# Editing an antibody against a DUF424 family protein

Target, a DUF424 family protein from Desulfurococcaceae: MGSRVRVYVKRYEVQGEVVVAACDEDVLGLRLVDQEANVVLDIDPRFYKGDLVDIEKAVEVLSNATIGNIAGENIVRIAIDRGLVHPEAVLRVKGVPVAMFTRI

Starting antibody Fv: VH: DVQLQESGPGLVKPSQSLSLTCSVTGYSLTNHFPWSWIRQFPGNKLEWMGYIFLEDFIIFNPSLKSRFSITRDTSKNQFFLKLNSVTTEDTATYYCTRSASGFSIFEFWGQGTSVTVSS VL: DIQLTQTTSSLSASLGDRVTISCRASQDEEIVINWYQQKPDGTVKLLIYYDDVLASGVPSRFTASGSGRDYSLAISNLEQEDIATYFCQQGDYFYITFGGGTKLEIK

Folding the sequences together gives this model.
């Protein structure tokens, strides 16, 4: 049936909050610099490389997070569709979308 | 160009509160980058104090416990440090910074403002 | 709780020299080391991030390397403008520590 999109998901507990880092499989390890925008984004495996799961599972984990930090076209698009991220809060660096969100 | 500038009193008496302002130009605080306070003690030791991001969410250095807070005023494009119950050990140069899109890389720094805690 | 130790607090070298500044982490964990330059006037700028990537506008005579617990910053062809204190820094995602700094003087 269609191909399954896979997403790295890593969960942290920080000062009583649940932080989840997630990124599309194909953006892990990218180093993105946009000097005109004064932006450096590093999709650092040390931060993002957790369990590799189906995107539906990734969204479930993100829905339970206090803070989400996500990168990649697929996970960002679904996060917007599920109301986790406002479209205007998405930053694109060299075509790669990234976002942070909170559910406080 | 992103520019940060610290301001505030240079002298504070023990047991009082220290309040500092970071004024930001060239970038809006409503973006997703973490904004931080870092201080440098006499003898050059640097200490990260905490981040503010996503409007009002804070992650702070546990060594500061409940003495430290960060707030911001997006209409003025400023963020603030408050440190309560200061002692002479809080004498330092205070820097404000913006991190890169992650948390651990301090890309832009203010010039620093010197604060002495003394009777 | 990762501590960074720069055992050399000060070093002196001549223009044109190559120097190496060491930074040792207290734990053999997956960490990222960044390097900063603080000029005598207090101005701080990012030199190197993510272990070995030069920040924008930093001359290629700055290089960094390391793994495990041991990290270093190398400066080749020292210039007068390199008079500064150099700090290593790590972030365990949400918590930040700095090395104690190494002051570089040029004769």
């Amino acid at each position: 049936m269609g191909s399954r999109v896979r997403v790295y998901v890593k969960r942290y507990e920080v000062q009583g909050e649940v932080v989840v880092a997630a990124c599309d499989e194909d953006v892990l390890g990218l180093r993105l610099v946009d000097q005109e925008a004064n932006v450096v984004l590093d999709i650092d495996p040390r931060f993002y490389k957790g369990d590799l799961v189906d995107i539906e599972k990734a969204v479930e984990v993100l829905s339970n997070a206090t803070i989400g930090n996500i990168a990649g076209e697929n996970i960002v698009r679904i996060a917007i569709d599920r109301g986790l991220v406002h479209p205007e809060a998405v930053l694109r660096v060299k075509g790669v979308p990234v976002a942070m969100f909170t559910r406080i | 160009d992103v520019q940060l500038q610290e301001s505030g009193p240079g002298l504070v008496k023990p047991s009082q509160s220290l309040s500092l302002t970071c004024s930001v130009t060239g970038y809006s605080l409503t973006n997703h980058f973490p904004w931080s306070w870092i201080r440098q003690f006499p003898g050059n030791k640097l200490e990260w104090m905490g981040y503010i991001f996503l409007e009002d969410f804070i992650i702070f250095n546990p060594s500061l416990k409940s003495r430290f807070s960060i707030t911001r005023d997006t209409s003025k494009n400023q963020f603030f440090l408050k440190l309560n119950s200061v002692t002479t050990e809080d004498t330092a140069t205070y820097y404000c910074t913006r991190s890169a899109s992650g948390f651990s890389i301090f890309e832009f720094w203010g010039q620093g403002t010197s604060v002495t805690v003394s009777s | 709780d990762i501590q960074l130790t720069q055992t050399t607090s000060s070093l002196s070298a001549s223009l044109g020299d190559r120097v190496t500044i060491s930074c040792r982490a207290s734990q053999d964990e997956e960490i990222v080391i960044n390097w900063y330059q603080q000029k005598p006037d207090g101005t701080v700028k990012l030199l190197i991030y993510y272990d070995d990537v030069l920040a924008s506008g930093v001359p290629s005579r700055f290089t960094a390397s390391g793994s495990g617990r041991d990290y270093s910053l190398a400066i080749s062809n020292l210039e007068q403008e390199d008079i500064a204190t150099y700090f290593c820094q790590q972030g365990d995602y949400f918590y930040i520590t700095f090395g104690g700094g190494t002051k570089l003087e040029i004769k």

H: marks the heavy chain and L: the light chain, while unprefixed residues belong to the target. Numbering runs sequentially along each chain, without an antibody numbering scheme.

At the outset, the heavy chain covers target strand residues including Val39, Leu41, Ile67, Leu91 and Met100. The light chain meets Tyr12, Val14, Val19 and Phe47, and forms salt bridges with Arg31 and Arg46.

All structures and binding outcomes here are computed predictions, not laboratory measurements. Each mutant is compared with the parent sequence, meaning the best design so far.

## Mutant 1

Q: What does H:His32→Asp do to binding?

A: Predicted binding is essentially unchanged, so the parent sequence stays. In CDR-H1, histidine hydrogen-bonds to the Ala89 backbone and rests against Ala89 and Met100, whereas aspartate only grazes Met100. The histidine's contacts apparently contribute little.

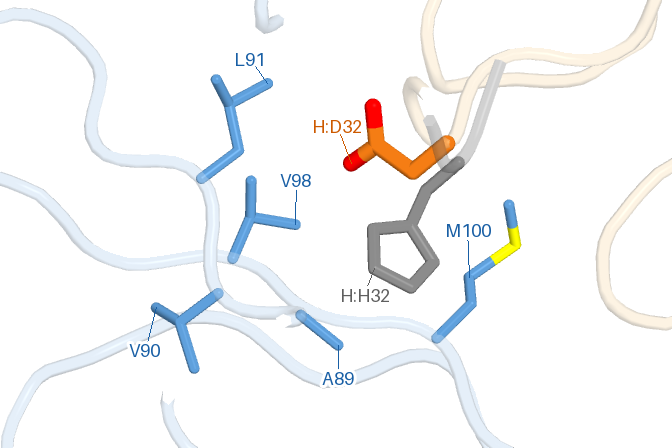
H:His32→Asp near Ala89, Leu91 and Met100, with the old side chain gray, the new one orange and target residues blue. These views use one predicted model apiece and draw its polar contacts as dashes; the discussion ignores those that don't recur across predictions.

## Mutant 2

Q: How does H:Phe57→Glu + L:Tyr93→Asn + L:Tyr95→Arg compare?

A: It ranks about level and is not kept. H:Glu57 exchanges packing against Glu17 and Ile67 for a hydrogen bond to Thr102, but brings its negative charge close to Glu17. L:Asn93 touches Tyr12 instead of Phe47, and L:Arg95 gives up Val14 and Gln15. Gains and losses may cancel.

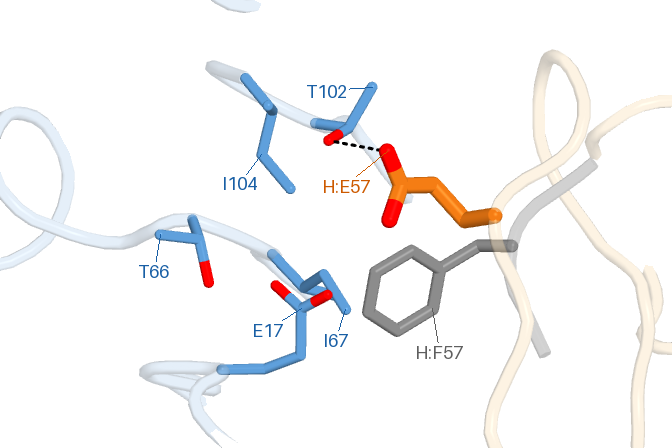
H:Phe57→Glu beside Glu17, Ile67 and Thr102.

## Mutant 3

Q: What follows from H:His32→Tyr + H:Gly102→Phe?

A: The pair is predicted to boost binding, and both edits enter the parent sequence. H:Tyr32 trades the Ala89 hydrogen bond for packing against Leu91, Ala99 and Met100. In CDR-H3, where glycine made no lasting contact, H:Phe102 reaches Phe47, Asn69 and Met100. The rings plausibly bury more hydrophobic surface, though neither can be credited alone.

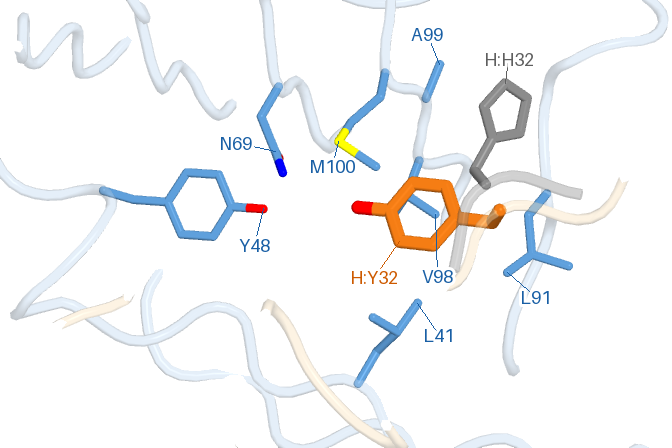
H:His32→Tyr among Leu91, Ala99 and Met100.

## Mutant 4

Q: Where does H:Tyr32→His + H:Phe102→Asn + L:Tyr95→Arg rank?

A: It ranks lower and is discarded. H:His32 recovers the Ala89 hydrogen bond but leaves Ala99 and Met100. H:Asn102 merely skims Asp42, Asp44 and Phe47, while L:Arg95 loses contacts that were already faint. Reduced aromatic packing in the heavy chain is the likely cost.

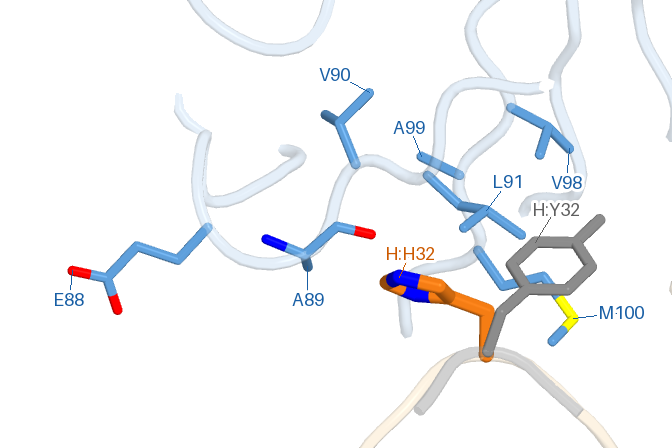
H:Tyr32→His near Ala89, Leu91, Ala99 and Met100.

## Mutant 5

Q: What is the effect of H:Arg98→Lys + H:Ser101→Phe + L:Phe94→Asp?

A: Computed binding goes down, so the parent sequence stands. H:Lys98 loses arginine's hydrogen bond to the Asn38 backbone. In CDR-L3, L:Asp94 keeps Val14 and bonds to the Gln15 backbone, but abandons Tyr12, Val19 and Phe47. H:Phe101 gains packing on Leu41, Asn69 and Val98 through Met100, which apparently does not compensate. The antibody also shifts on the target, making blame hard to assign.

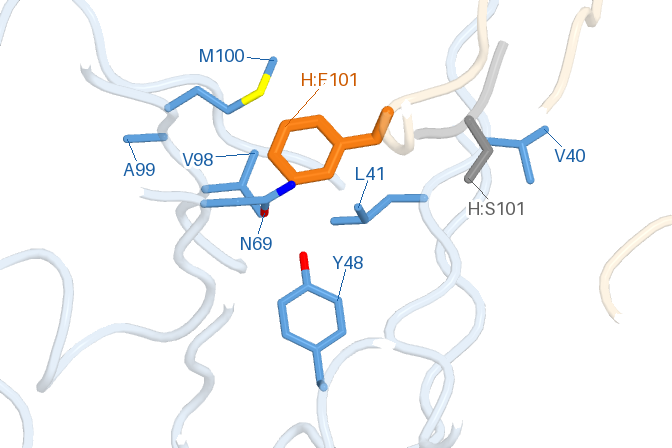
H:Ser101→Phe among Leu41, Asn69, Val98, Ala99 and Met100.

## Mutant 6

Q: How does H:Phe53→Trp + L:Tyr49→Ile fare?

A: Predicted binding is reduced, and neither edit is kept. In CDR-H2, tryptophan meets Ile67 and Met100 just as phenylalanine did. The framework residue L:Ile49 retains Val40 and adds Asn38. These contacts do not explain the decline, although H:Phe33 loses Val39 and Leu91, perhaps through a local rearrangement.

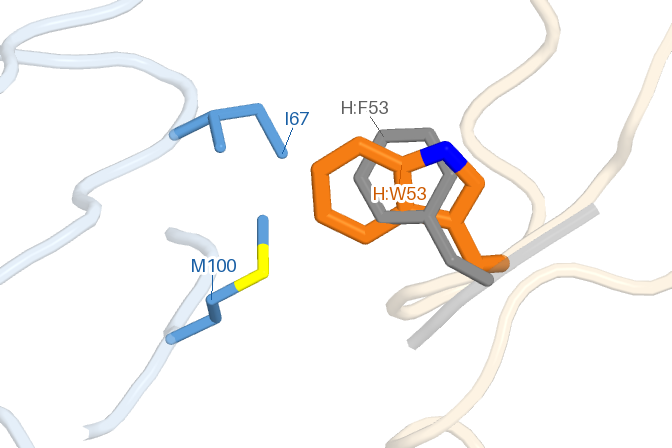
H:Phe53→Trp against Ile67 and Met100.

## Mutant 7

Q: What happens with H:Ile105→Tyr?

A: Computed binding goes up, and H:Tyr105 is carried forward. Isoleucine had no stable target contact, and tyrosine only brushes Val40 and Asp42. Meanwhile H:Phe33 loses Leu91 and H:Phe57 loses Glu17. The gain belongs to this edit, but the contacts leave it unexplained; support for the CDR-H3 loop is one possibility.

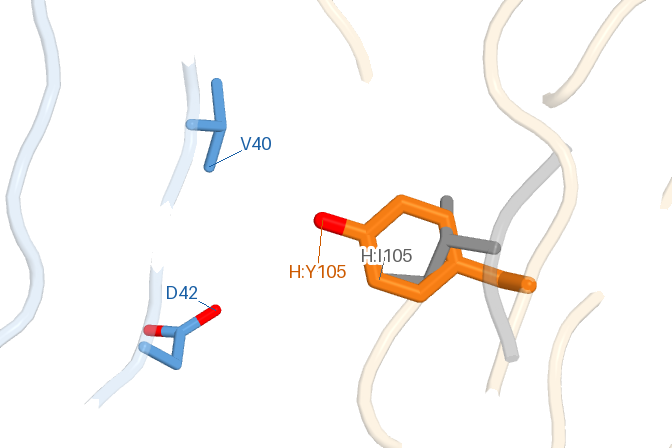
H:Ile105→Tyr near Val40 and Asp42.

## Mutant 8

Q: What does H:Ser101→Lys + L:Tyr49→Leu + L:Phe94→Glu do?

A: It is predicted to diminish binding sharply and is dropped. L:Glu94 holds only Val14, losing Tyr12, Val19 and Phe47. L:Leu49 settles against Val40, which tyrosine grazed. H:Lys101 reaches Leu91 as the antibody shifts and H:Tyr32 loses Leu41 and Leu91. Placing charges on both hydrophobic patches probably hurts, though the edits cannot be separated.

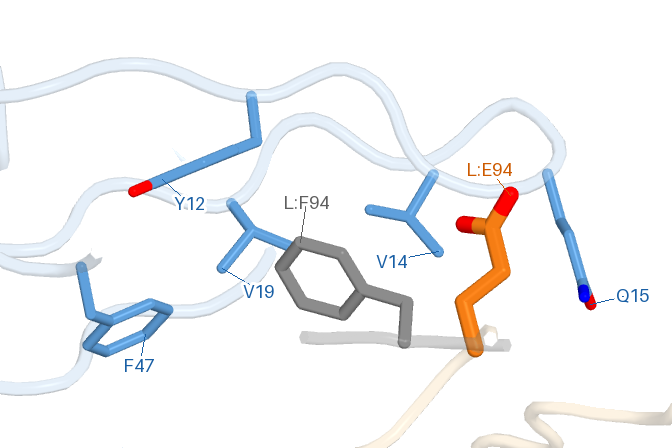
L:Phe94→Glu beside Tyr12, Val14, Val19 and Phe47.

## Mutant 9

Q: How does H:Tyr32→Asp + H:Phe102→Gly compare?

A: This mutant ranks lower, leaving the parent sequence in place. H:Tyr32 covered Leu41, Leu91 and Val98 through Met100, while aspartate scarcely reaches Ala89 and Met100. Glycine forfeits H:Phe102's contacts with Asp44 and Phe47. Aspartate could stand in for histidine in mutant 1, but here two well-packed rings disappear, which likely explains the difference.

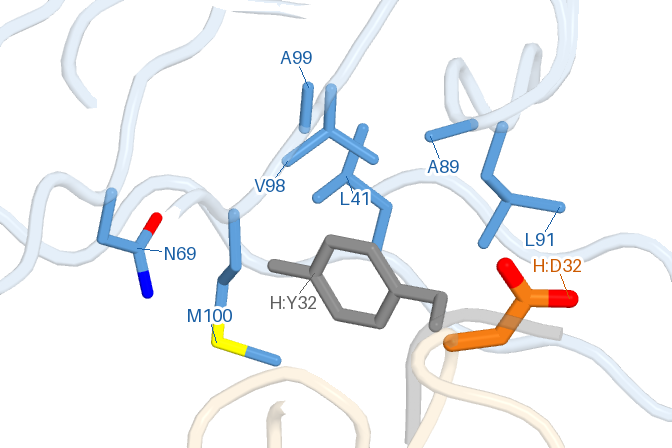
H:Tyr32→Asp near Leu41, Leu91, Val98, Ala99 and Met100.

## Mutant 10

Q: What comes of H:Pro34→Gln + H:Leu54→Asn + H:Ile59→Met?

A: Predicted binding is reduced, and the edits are set aside. H:Asn54 retains only a trace of leucine's packing along Met100, Phe101 and Thr102. H:Gln34 grazes Met100, and H:Met59 adds Gln15 to its Val14 contact. H:Phe33 also loses Leu41, and H:Phe53 loses Ile67. Removing proline may disturb the loops, or asparagine may be too polar here.

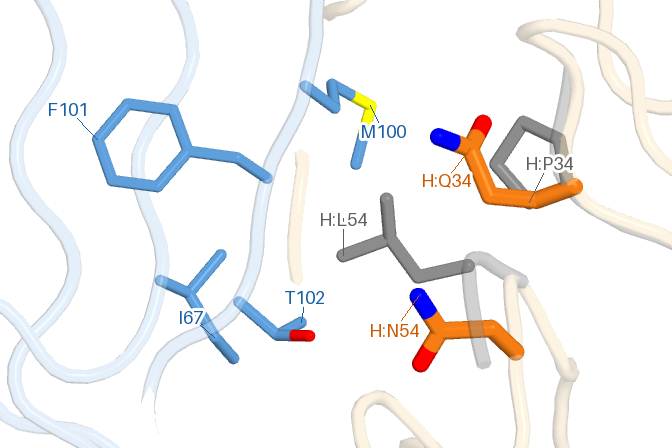
H:Leu54→Asn and H:Pro34→Gln near Ile67, Met100, Phe101 and Thr102.

## Mutant 11

Q: What is the effect of H:Ser101→Gln?

A: Predicted binding is about unchanged, so serine stays. Serine hardly reached Leu41, whereas glutamine lies against it and hydrogen-bonds to Tyr48 and the Asp42 backbone. The new bonds may only repay the cost of stripping water from polar groups.

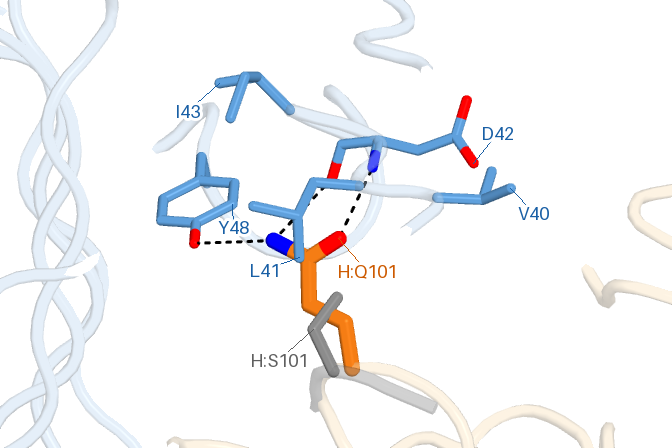
H:Ser101→Gln beside Leu41, Asp42 and Tyr48.

## Mutant 12

Q: Where does H:Tyr27→Phe rank?

A: It ranks alongside the parent sequence and is not adopted. Either ring rests on Val39, suggesting that the hydroxyl of this CDR-H1 tyrosine is dispensable.

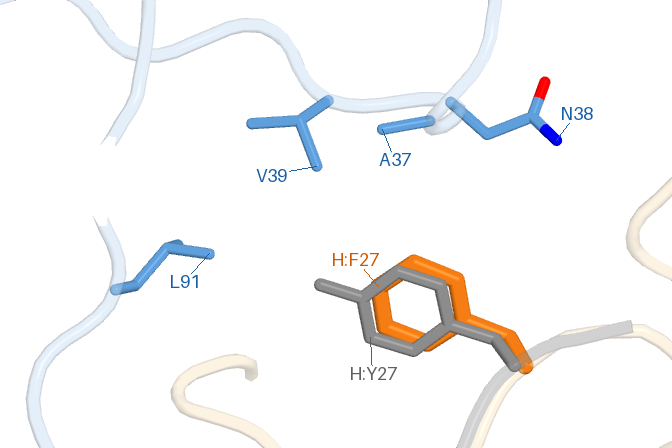
H:Tyr27→Phe next to Asn38 and Val39.

## Mutant 13

Q: How does H:Ser101→Arg + L:Val32→Leu fare?

A: Computed binding goes down, and the parent sequence is retained. H:Arg101 reaches Leu91 and bonds to the Ala89 backbone, while H:Tyr32 loses Leu41, Leu91 and Val98. L:Leu32 only skims Arg46, which valine packed against. As with lysine in mutant 8, a long positive side chain may displace H:Tyr32, though the light-chain edit could contribute.

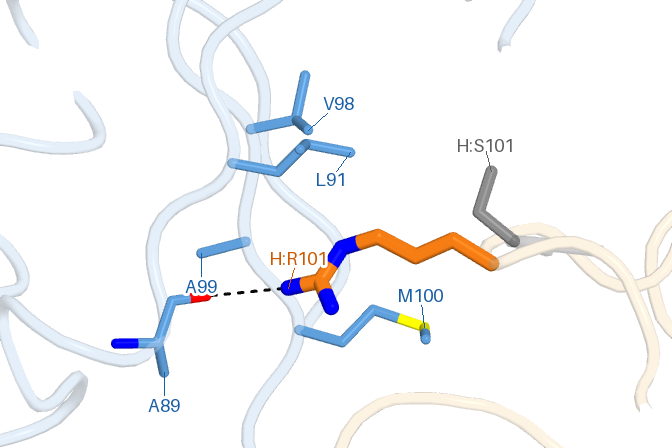
H:Ser101→Arg near Ala89, Leu91 and Val98, with the old binder laid onto the new pose.

## Mutant 14

Q: What follows from H:Leu54→Val + H:Ser101→Gln + L:Tyr95→Arg?

A: Predicted binding is improved, and all three edits join the parent sequence. H:Gln101 again meets Leu41 and bonds to the Asp42 backbone. H:Val54 loosens its hold on Met100 through Thr102, and L:Arg95 gives up Val14, only brushing Gln15. Elsewhere, H:Glu55 bonds to the Thr102 backbone and H:Phe102 gains Tyr12 and Val19. Since glutamine alone made no difference, the benefit may come from this wider resettling.

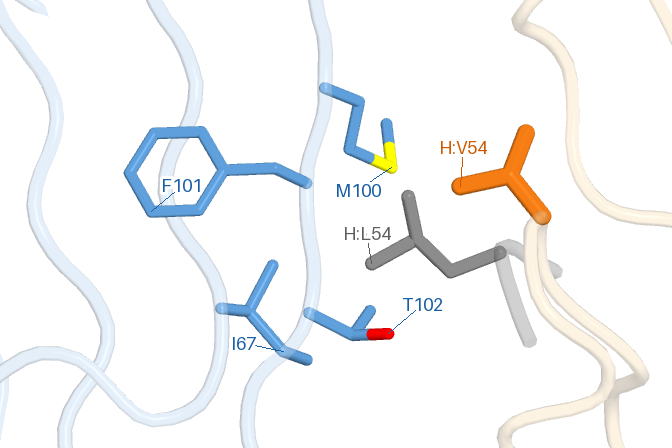
H:Leu54→Val near Met100, Phe101 and Thr102.

## Mutant 15

Q: What does H:Tyr27→Phe + H:Phe102→Leu do?

A: The pair is predicted to diminish binding and is not kept. H:Phe27 preserves the Val39 contact. H:Leu102 keeps Phe47 but leaves Tyr12 and Val19 for Asp42, Asp44 and Tyr48, and the backbone bonds made by H:Glu55 and H:Gln101 disappear. Because H:Tyr27→Phe was neutral in an earlier parent sequence, leucine is the likelier cause.

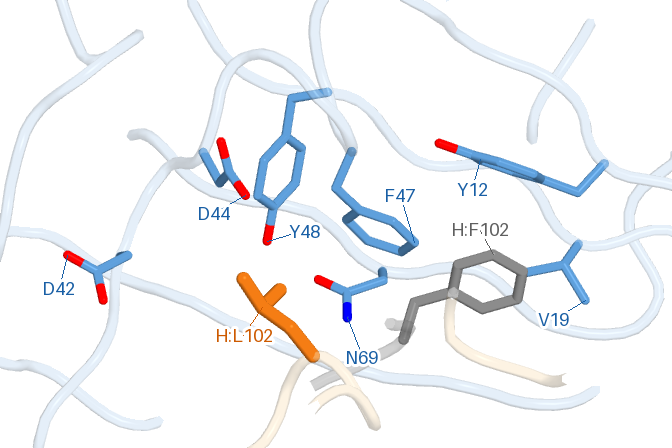
H:Phe102→Leu among Tyr12, Val19, Asp44 and Phe47.

## The resulting design

Mutant 14 is the best overall and ranks far higher than the start, with a confidently predicted interface. It carries H:His32→Tyr + H:Leu54→Val + H:Ser101→Gln + H:Gly102→Phe + H:Ile105→Tyr + L:Tyr95→Arg.

Final sequence: VH: DVQLQESGPGLVKPSQSLSLTCSVTGYSLTNYFPWSWIRQFPGNKLEWMGYIFVEDFIIFNPSLKSRFSITRDTSKNQFFLKLNSVTTEDTATYYCTRSAQFFSYFEFWGQGTSVTVSS VL: DIQLTQTTSSLSASLGDRVTISCRASQDEEIVINWYQQKPDGTVKLLIYYDDVLASGVPSRFTASGSGRDYSLAISNLEQEDIATYFCQQGDYFRITFGGGTKLEIK

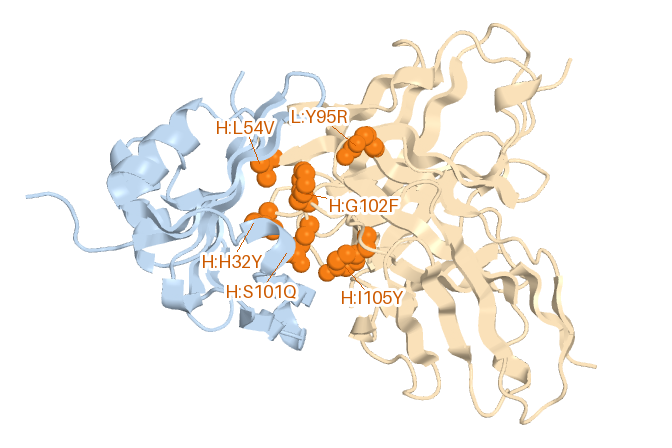
The final complex, with the target pale blue, the binder pale orange and side chains that differ from the start as orange spheres.

## What this target wants

The predictions favor aromatic rings on two hydrophobic patches. H:Tyr32 covers Leu41, Leu91 and Val98 through Met100, and hydrogen-bonds to Asn69. H:Phe102 and L:Phe94 share the patch formed by Tyr12, Val14, Val19 and Phe47. Support for each comes from combined edits. H:Tyr105 is favored on its own, despite little direct contact.

Around these, the best model places H:Phe53 and H:Phe57 on Ile67 and a ring at H:27 on Val39. Polar partners complete the interface: H:Arg98, H:Gln101 and H:Glu55 bond to the target backbone, and L:Asp51 pairs with Arg46.

The predictions favor keeping H:101 uncharged and polar, and avoiding acids at L:94 or nonaromatic replacements at H:102. Both mutants that replace L:Tyr49 also rank lower, though neither isolates it. Extra hydrogen bonds alone need not improve predicted binding, so preserving the aromatic packing comes first.